Substitutions in a minibinder against an ADF-H domain-containing protein

The starting design was a 64-residue, three-helix minibinder, modelled against an ADF-H domain-containing protein from Digenea. All structures and binding outcomes here were computed rather than measured, and they may be mistaken.

Target sequence, possibly one domain of the full protein: MSKPEVAAVSSEASETLQKFKFRKSKTHDVLILKIDRKSLLIEQENFVEDIPLDNLVDELPSHEPRYVLVIYRYEKELGRVVYPYCMVFSTPEGCPPMLKMLYTASLPSVVEKSGVGKVFELRDVEDFSEAWLREQLENER

Starting design: SIDKELLKFYAKNGAKSPRLIEILFEFVAKMMAAEANGKSEEEMDKIFDEFLKALREAMEAYLQ

A model of the two together, with the target as the first chain:
């Protein structure tokens, strides 16, 4: 085995990721993935279409990590709209060390399966806002 | 916590680089052993910090 698979993206989650990535919606969309500790599979926990991004904090646990895939509807100058695709890696303070290990160890595999080009760490779920995400995206220039 | 530069490097290369995969195996093995032996959260956090240090050393070697 050439690489560790502490937790693996399930076949079902891989299919969901492809459908999510290539959605034709014109909204902010969020796909939340969770590791099932019993099966060690990464599965969809929640999908929210047309989410007010400031409400995302209400979808995230404060004591467990999550992988949060985001399609962000970003209005640029002159009325242009683009749809950046990124991950918010939620790693709140106080997570049990074994959960931190599982999510951190599996992160590169999720990046590979999801096809995101950008990952931003969120260390306190209360810090998340649309403004926060926009700042992360803009600082990557 | 993983700083932004290290996170970018690890997310991009961790599934592909044999050196990073080796570092990851060592991290996982140490964490599993620590839990099995009832080590404290402080001791386990130290193992996590060692992992991050190893990742940073690997990143710095790559950038030379």
């Amino acid at each position: 085995m050439s690489k560790p698979e502490v937790a693996a993206v399930s076949s079902e989650a891989s299919e969901t990721l492809q459908k999510f990535k290539f959605r034709k919606s014109k909204t902010h969309d969020v796909l939340i993935l969770k590791i099932d500790r019993k099966s060690l599979l990464i599965e969809q926990e929640n999908f929210v279409e047309d989410i007010p991004l400031d409400n995302l904090v209400d979808e995230l646990p404060s004591h467990e990590p999550r992988y949060v895939l985001v399609i962000y509807r970003y209005e640029k100058e002159l009325g242009r709209v683009v749809y950046p695709y990124c991950m918010v890696f939620s790693t709140p303070e106080g997570c049990p060390p074994m959960l931190k290990m599982l999510y951190t160890a599996s992160l590169p595999s999720v990046v590979e399966k999801s096809g995101v080009g950008k990952v931003f760490e969120l260390r306190d779920v209360e810090d998340f806002s649309e403004a926060w995400l926009r700042e992360q995206l803009e600082n990557e220039r | 916590s993983i700083d932004k530069e290290l996170l970018k490097f690890y997310a991009k290369n961790g599934a592909k680089s044999p050196r990073l995969i080796e570092i990851l195996f060592e991290f996982v093995a140490k964490m599993m052993a620590a839990e099995a032996n009832g080590k404290s959260e402080e001791e386990m956090d130290k193992i996590f910090d060692e992992f991050l240090k190893a990742l940073r050393e690997a990143m710095e070697a790559y950038l030379q």

The binder sat mainly along the target's helical stretch from P97 to P108. From its first helix, L7 lay against target V119, F120 and E121, while Y10 and A15 met the region around target P108. Its second helix ran from the target's N-terminal loop across M101, M98 and P97. From the third helix, E41, M44 and F48 together reached target P97, M98, K100 and T104. This design served as the initial baseline, meaning the best design so far, on which each substitution was made.

The first design carried Y10V. Binder Y10 had hydrogen-bonded to the backbone of target T104 and rested against T104, L107 and P108. As I read the prediction, Y10V was a large loss for binding. The variant could not be placed reliably on the target, so there were no new contacts to read. Valine is much shorter and has no hydroxyl, and probably could replace neither the ring's packing nor the hydrogen bond.

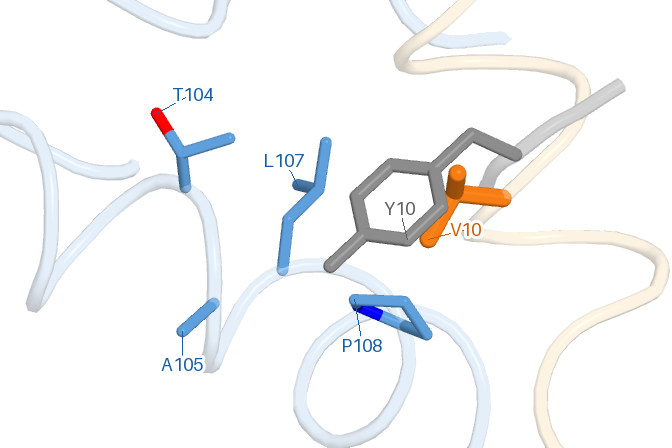
Y10V laid onto the earlier design's pose, with the old side chain in gray, the new one in orange and target T104, A105, L107 and P108 in blue. Dashes in these pictures mark polar contacts in a single prediction; the discussion ignores those that don't recur across predictions.

F27V changed a second-helix residue whose ring had lain against target M101. Carrying F27V, the modelled complex appeared far less stable than the baseline. No dependable binding arrangement emerged. Lost packing against the methionine or the poor fit of a beta-branched residue in a helix might have contributed, but this design could not separate the two.

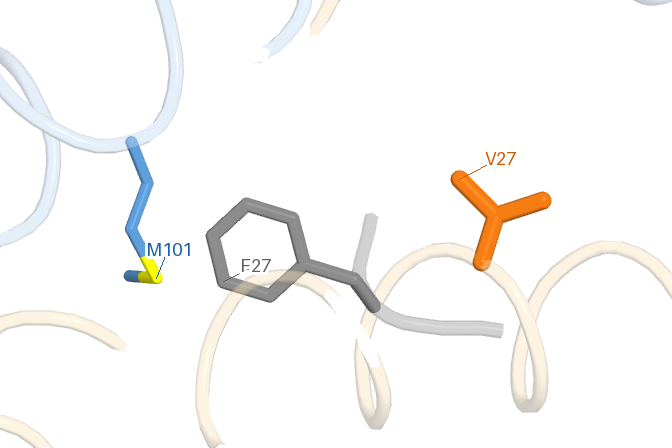
F27V beside target M101.

A15G removed the methyl group with which this first-helix position had touched target P108. Predicted binding after A15G was much weaker. The binder's position on the target became uncertain. Glycine offers no side chain for packing and makes a helix more flexible, and either effect could have unsettled this contact.

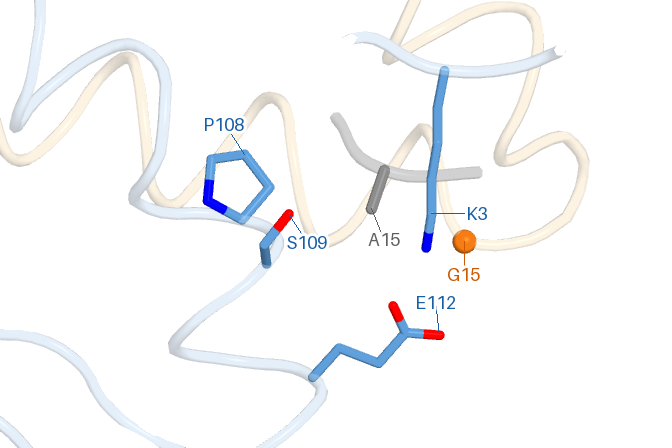
A15G laid onto the earlier design's pose, with target K3, P108, S109 and E112.

I21K put a charged side chain in the second helix, where isoleucine had leaned on P4 in the target's N-terminal loop. To my eye, I21K was a predicted gain for binding. K21 made no consistent contact with the target, and binder M44 lost its contact with target M98, so the contacts did not explain the result. Lysine may simply have suited a partly exposed edge better than a hydrophobic residue did. I21K was carried forward in the new baseline.

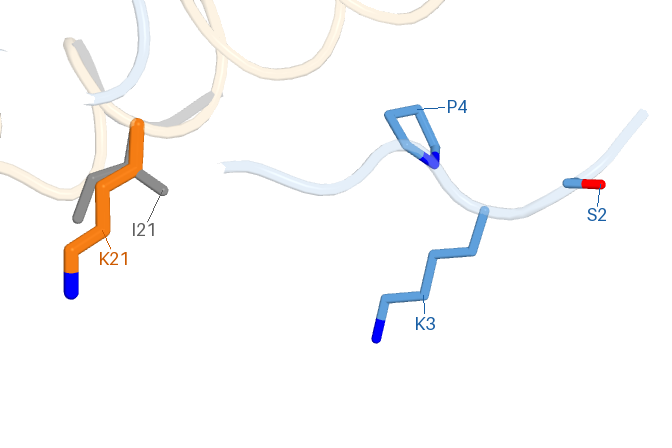
I21K near target S2, K3 and P4.

Y10K replaced the tyrosine that bonded to the backbone of target T104 and lay against T104, L107 and P108. With Y10K, the computed complex looked much less stable than the baseline. It had no trustworthy placement. Lysine has length and can donate hydrogen bonds, but a flexible, charged chain was probably a poor substitute for a flat ring on this largely nonpolar patch.

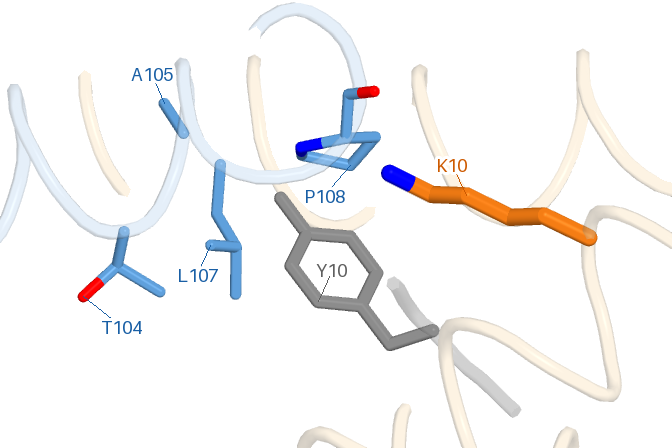
Y10K laid onto the earlier design's pose, with target T104, A105, L107 and P108.

K4N altered a first-helix lysine that had only grazed target Q136 and N139. Binding after K4N was predicted to be weaker. N4 brushed target Q136 and E140, and binder L7 picked up a contact with target F120. Such marginal changes explained little. The cost may have come from asparagine's low helix propensity, or from removing a positive charge near the acidic target E140.

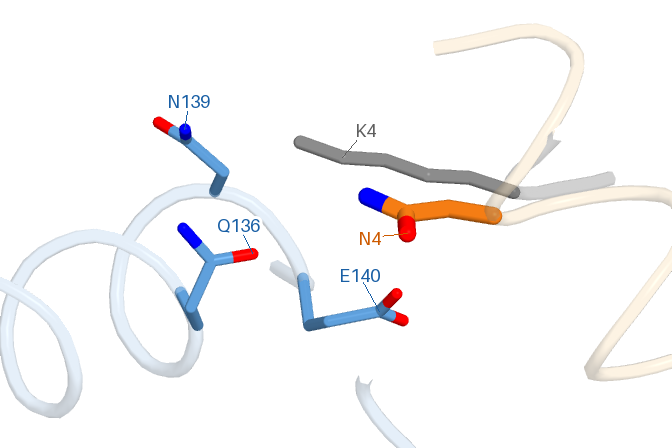
K4N with target Q136, N139 and E140.

Y10F kept the ring that lay against target T104, L107 and P108 and removed the hydroxyl that bonded to the T104 backbone. I read Y10F as a loss for predicted binding. F10 still touched target T104 and P108, but the hydrogen bond and the L107 contact were gone, while binder M44 regained target M98. The loss was milder than with valine or lysine, which suggested that both the ring and its hydroxyl contributed.

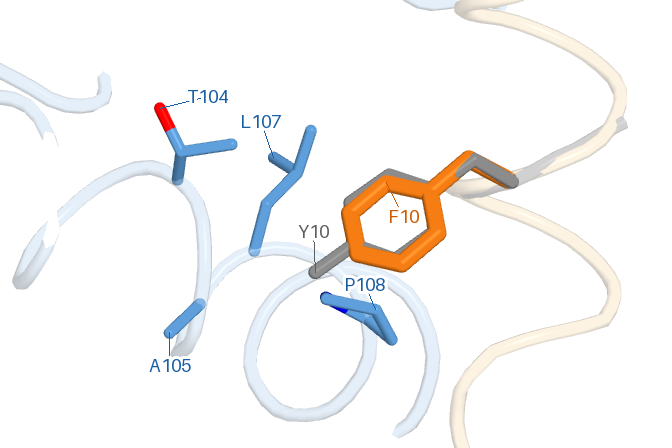
Y10F with target T104, A105, L107 and P108.

K4L put leucine in place of the lysine at the fringe of target Q136 and N139. Carrying K4L, the modelled complex appeared less stable than the baseline. L4 made only glancing contact with target V119 and E140, and binder V28 gained a contact with target V6. Leucine forms helices readily, so helix propensity could not account for both results at this position. Loss of the lysine's charge was the more plausible shared cause.

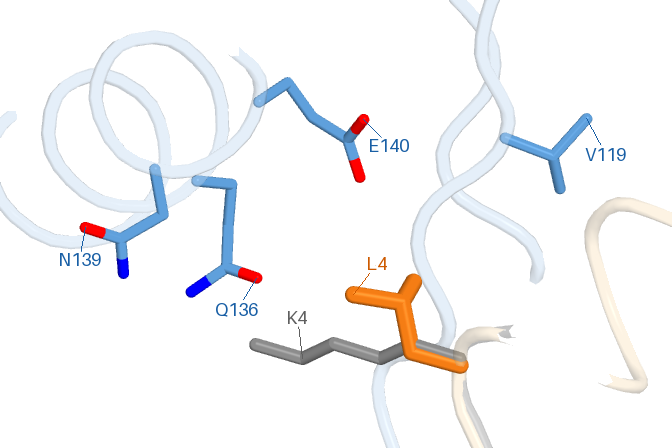
K4L with target V119, Q136, N139 and E140.

L24Q placed a polar amide in the second helix, where leucine had rested on target A105. Computed binding after L24Q was stronger. Q24 kept the A105 contact, and the differences lay elsewhere: binder A15 reached target E112, binder M32 met target M98, and binder E35 formed a salt bridge with target R37. Binder S1 and F25 let go of target R123 and P4, respectively. I inferred that glutamine allowed the helices to settle a little differently, since it made no evident hydrogen bond to the target itself. L24Q joined I21K in the baseline.

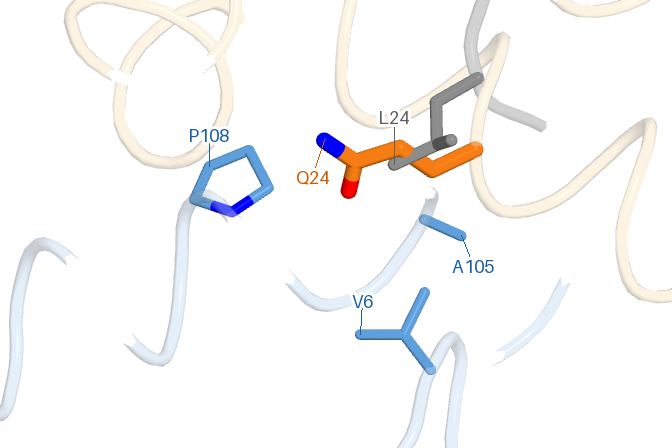
L24Q with target V6, A105 and P108.

M31I changed the second-helix methionine that nestled against target P97, M98 and M101. The way I saw the prediction, M31I was a non-event for binding. I31 touched the same residues, while binder F25 gained target P4 and binder D45 gained target P97. This nonpolar patch seemed to accept either hydrophobic shape. The baseline kept M31.

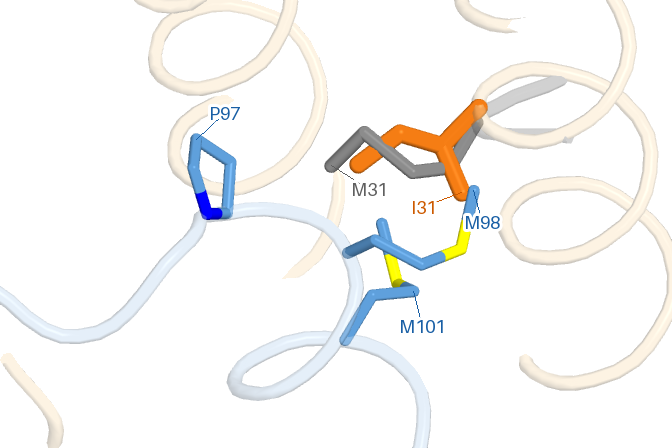
M31I with target P97, M98 and M101.

V28W put a large aromatic ring in the second helix, where valine had touched target M101. With V28W, the predicted complex appeared about as stable as the baseline. W28 spread across target V6, M98, M101 and L102, and binder F25, M44 and D45 gained contacts with target P4, M98 and P97, respectively. There was evidently room for tryptophan, but the wider contact brought no clear advantage, perhaps because fitting the ring had its own cost. The substitution was not kept.

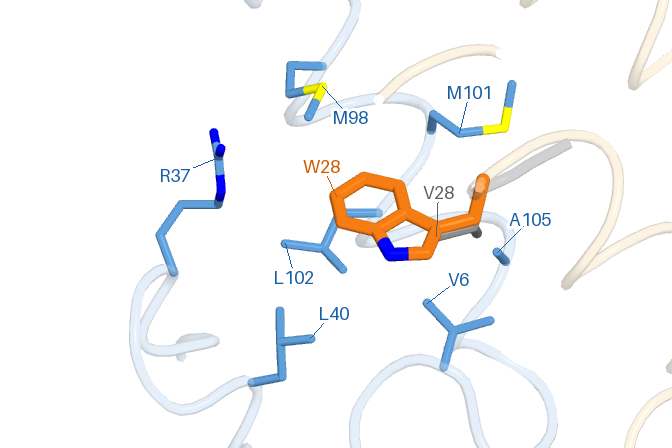
V28W with target V6, R37, L40, M98, M101, L102 and A105.

A15K lengthened the small side chain that now sat against target P108 and E112. Predicted binding after A15K was about the same. K15 touched target P108, S109 and E112 and formed a salt bridge with E112, while binder Y10 added packing against target A105. An exposed salt bridge often gains little over leaving both charges in water, which may have applied here. Taken with A15G, this suggested that the position needed a helix-friendly side chain more than a particular size. The baseline retained A15.

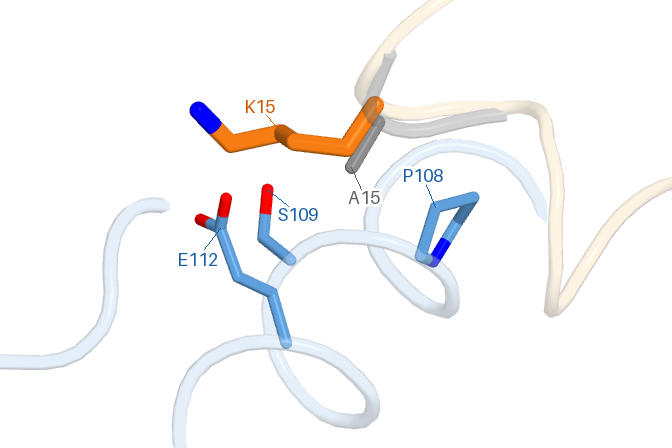
A15K with target P108, S109 and E112.

F25L exchanged a second-helix ring, which had rested on E5 in the target's N-terminal loop, for a smaller aliphatic group. I took F25L to be essentially neutral for modelled binding. L25 still touched target E5, although binder V28 lost its contact with target M101. Aromatic character seemed unnecessary at this edge, and the baseline was unchanged.

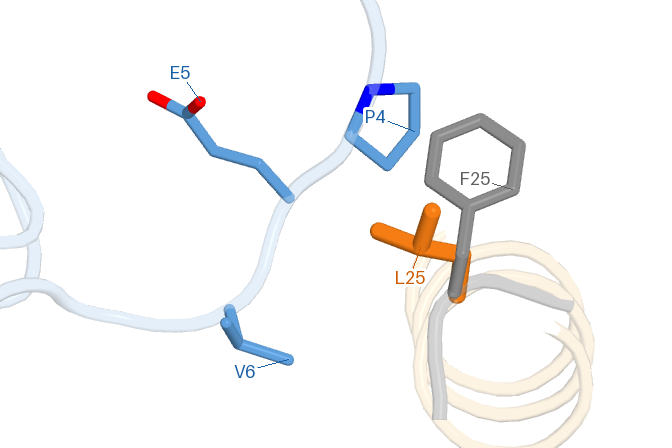
F25L with target P4, E5 and V6.

M31E introduced a negative charge where methionine had met target P97, M98 and M101. Carrying M31E, the computed complex appeared far less stable than the baseline. The binder sat in a different pose, with E31 forming a salt bridge to target R37 and touching target P96 and M98. Burying a carboxylate on the original nonpolar patch was probably too costly, and the new ion pair did not compensate. Alongside the tolerated isoleucine, this pointed to hydrophobicity as the requirement here.

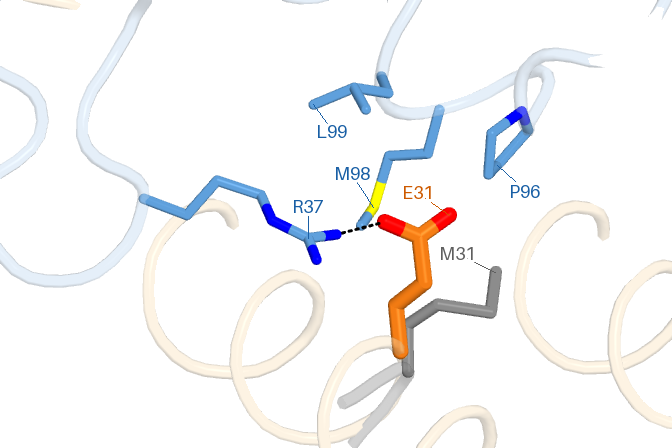
M31E with the old binder laid onto the new pose, showing target R37, P96, M98 and L99.

E35L replaced the second-helix glutamate that paired with target R37 and lay against target M98. Binding after E35L was expected to be weaker. L35 kept the M98 contact but could not form the salt bridge. Contacts along the first helix shifted too: binder I2 met target T104, binder L7 traded target V119 for F89 and L107, and binder Y10 lost both its hydrogen bond and its packing with target T104. The charge pair may have helped hold the whole binder in register.

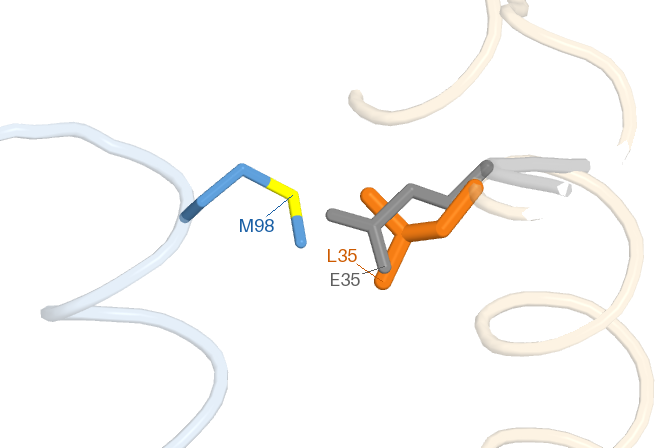
E35L with the old binder laid onto the new pose, showing target M98.

Y10R changed the tyrosine that, in this baseline, hydrogen-bonded to the backbone of target T104 and A105 and pressed against T104 and P108. By my reading, Y10R was a large predicted loss for binding. R10 retained only the contact with target P108. Although arginine ends in a flat hydrogen-bonding group, its charge and flexibility apparently did not reproduce the fit of tyrosine.

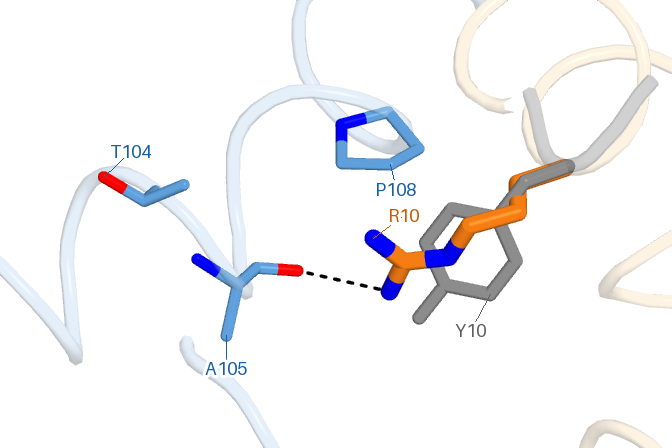
Y10R with the old binder laid onto the new pose, showing target T104, A105 and P108.

F27S put a small polar residue in place of the ring that lay on target M101. With F27S, the modelled complex looked about as stable as the baseline. S27 still touched M101. A large ring was therefore not essential in this setting, and lost bulk alone could not explain the F27V result. Valine's branching might have mattered, or I21K and L24Q, both absent from that earlier design, might have made the binder more tolerant. The baseline kept F27.

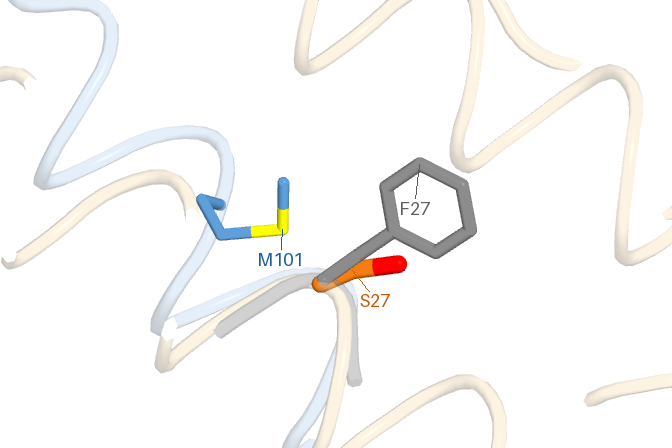
F27S beside target M101.

K16Y replaced a first-helix lysine that had just skimmed target E112. Predicted binding after K16Y was essentially unchanged. Y16 lay against E112 and hydrogen-bonded to it, binder K21 bonded to the backbone of target P4, and binder F25 also touched P4. As with A15K, a new polar interaction with target E112 brought no clear benefit, possibly because water competed for it. K16Y was not carried forward.

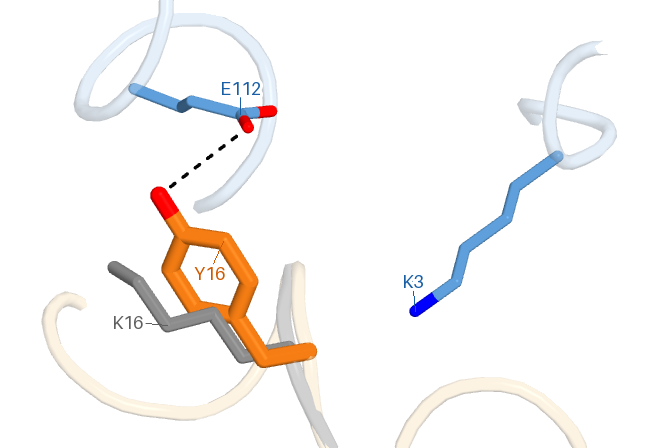
K16Y with target K3 and E112.

The best design overall carried I21K and L24Q. Its predicted binding was far better than that of the starting design, and its interface was modelled with confidence.

Final design: SIDKELLKFYAKNGAKSPRLKEIQFEFVAKMMAAEANGKSEEEMDKIFDEFLKALREAMEAYLQ

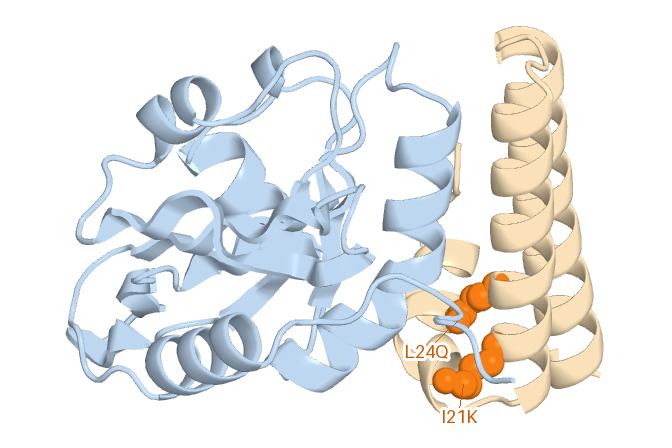
The whole final complex, with the target in pale blue, the binder in pale orange and the side chains changed by I21K and L24Q as orange spheres.

For this target, the predictions favored a binder that covered the helical surface from P97 to P108 with mostly hydrophobic side chains. The clearest requirement was tyrosine at binder position 10, with its ring against target T104 and P108 and its hydroxyl available to the target backbone. Position 31 needed a hydrophobic residue, methionine or isoleucine, against target P97, M98 and M101. Glutamate was favored at position 35, opposite target R37, and alanine or lysine at position 15, beside target P108. Binder L7, M32, E41, M44, F48 and F51 also lined the final interface, as did a salt bridge from binder D45 to target K100, but none of these positions was varied.

Around that core, the predictions favored polar residues on the binder: lysine at positions 4 and 21, and glutamine at 24. They disfavored glycine at 15, a negative charge at 31, leucine at 35 and every replacement tried for Y10 or K4. Valine at 27 fared badly in the starting design, although serine was tolerated later. Extra contacts from tryptophan at 28, or from positions 15 and 16 to target E112, left predicted binding about the same, so the predictions favored preserving the central contacts over simply adding more.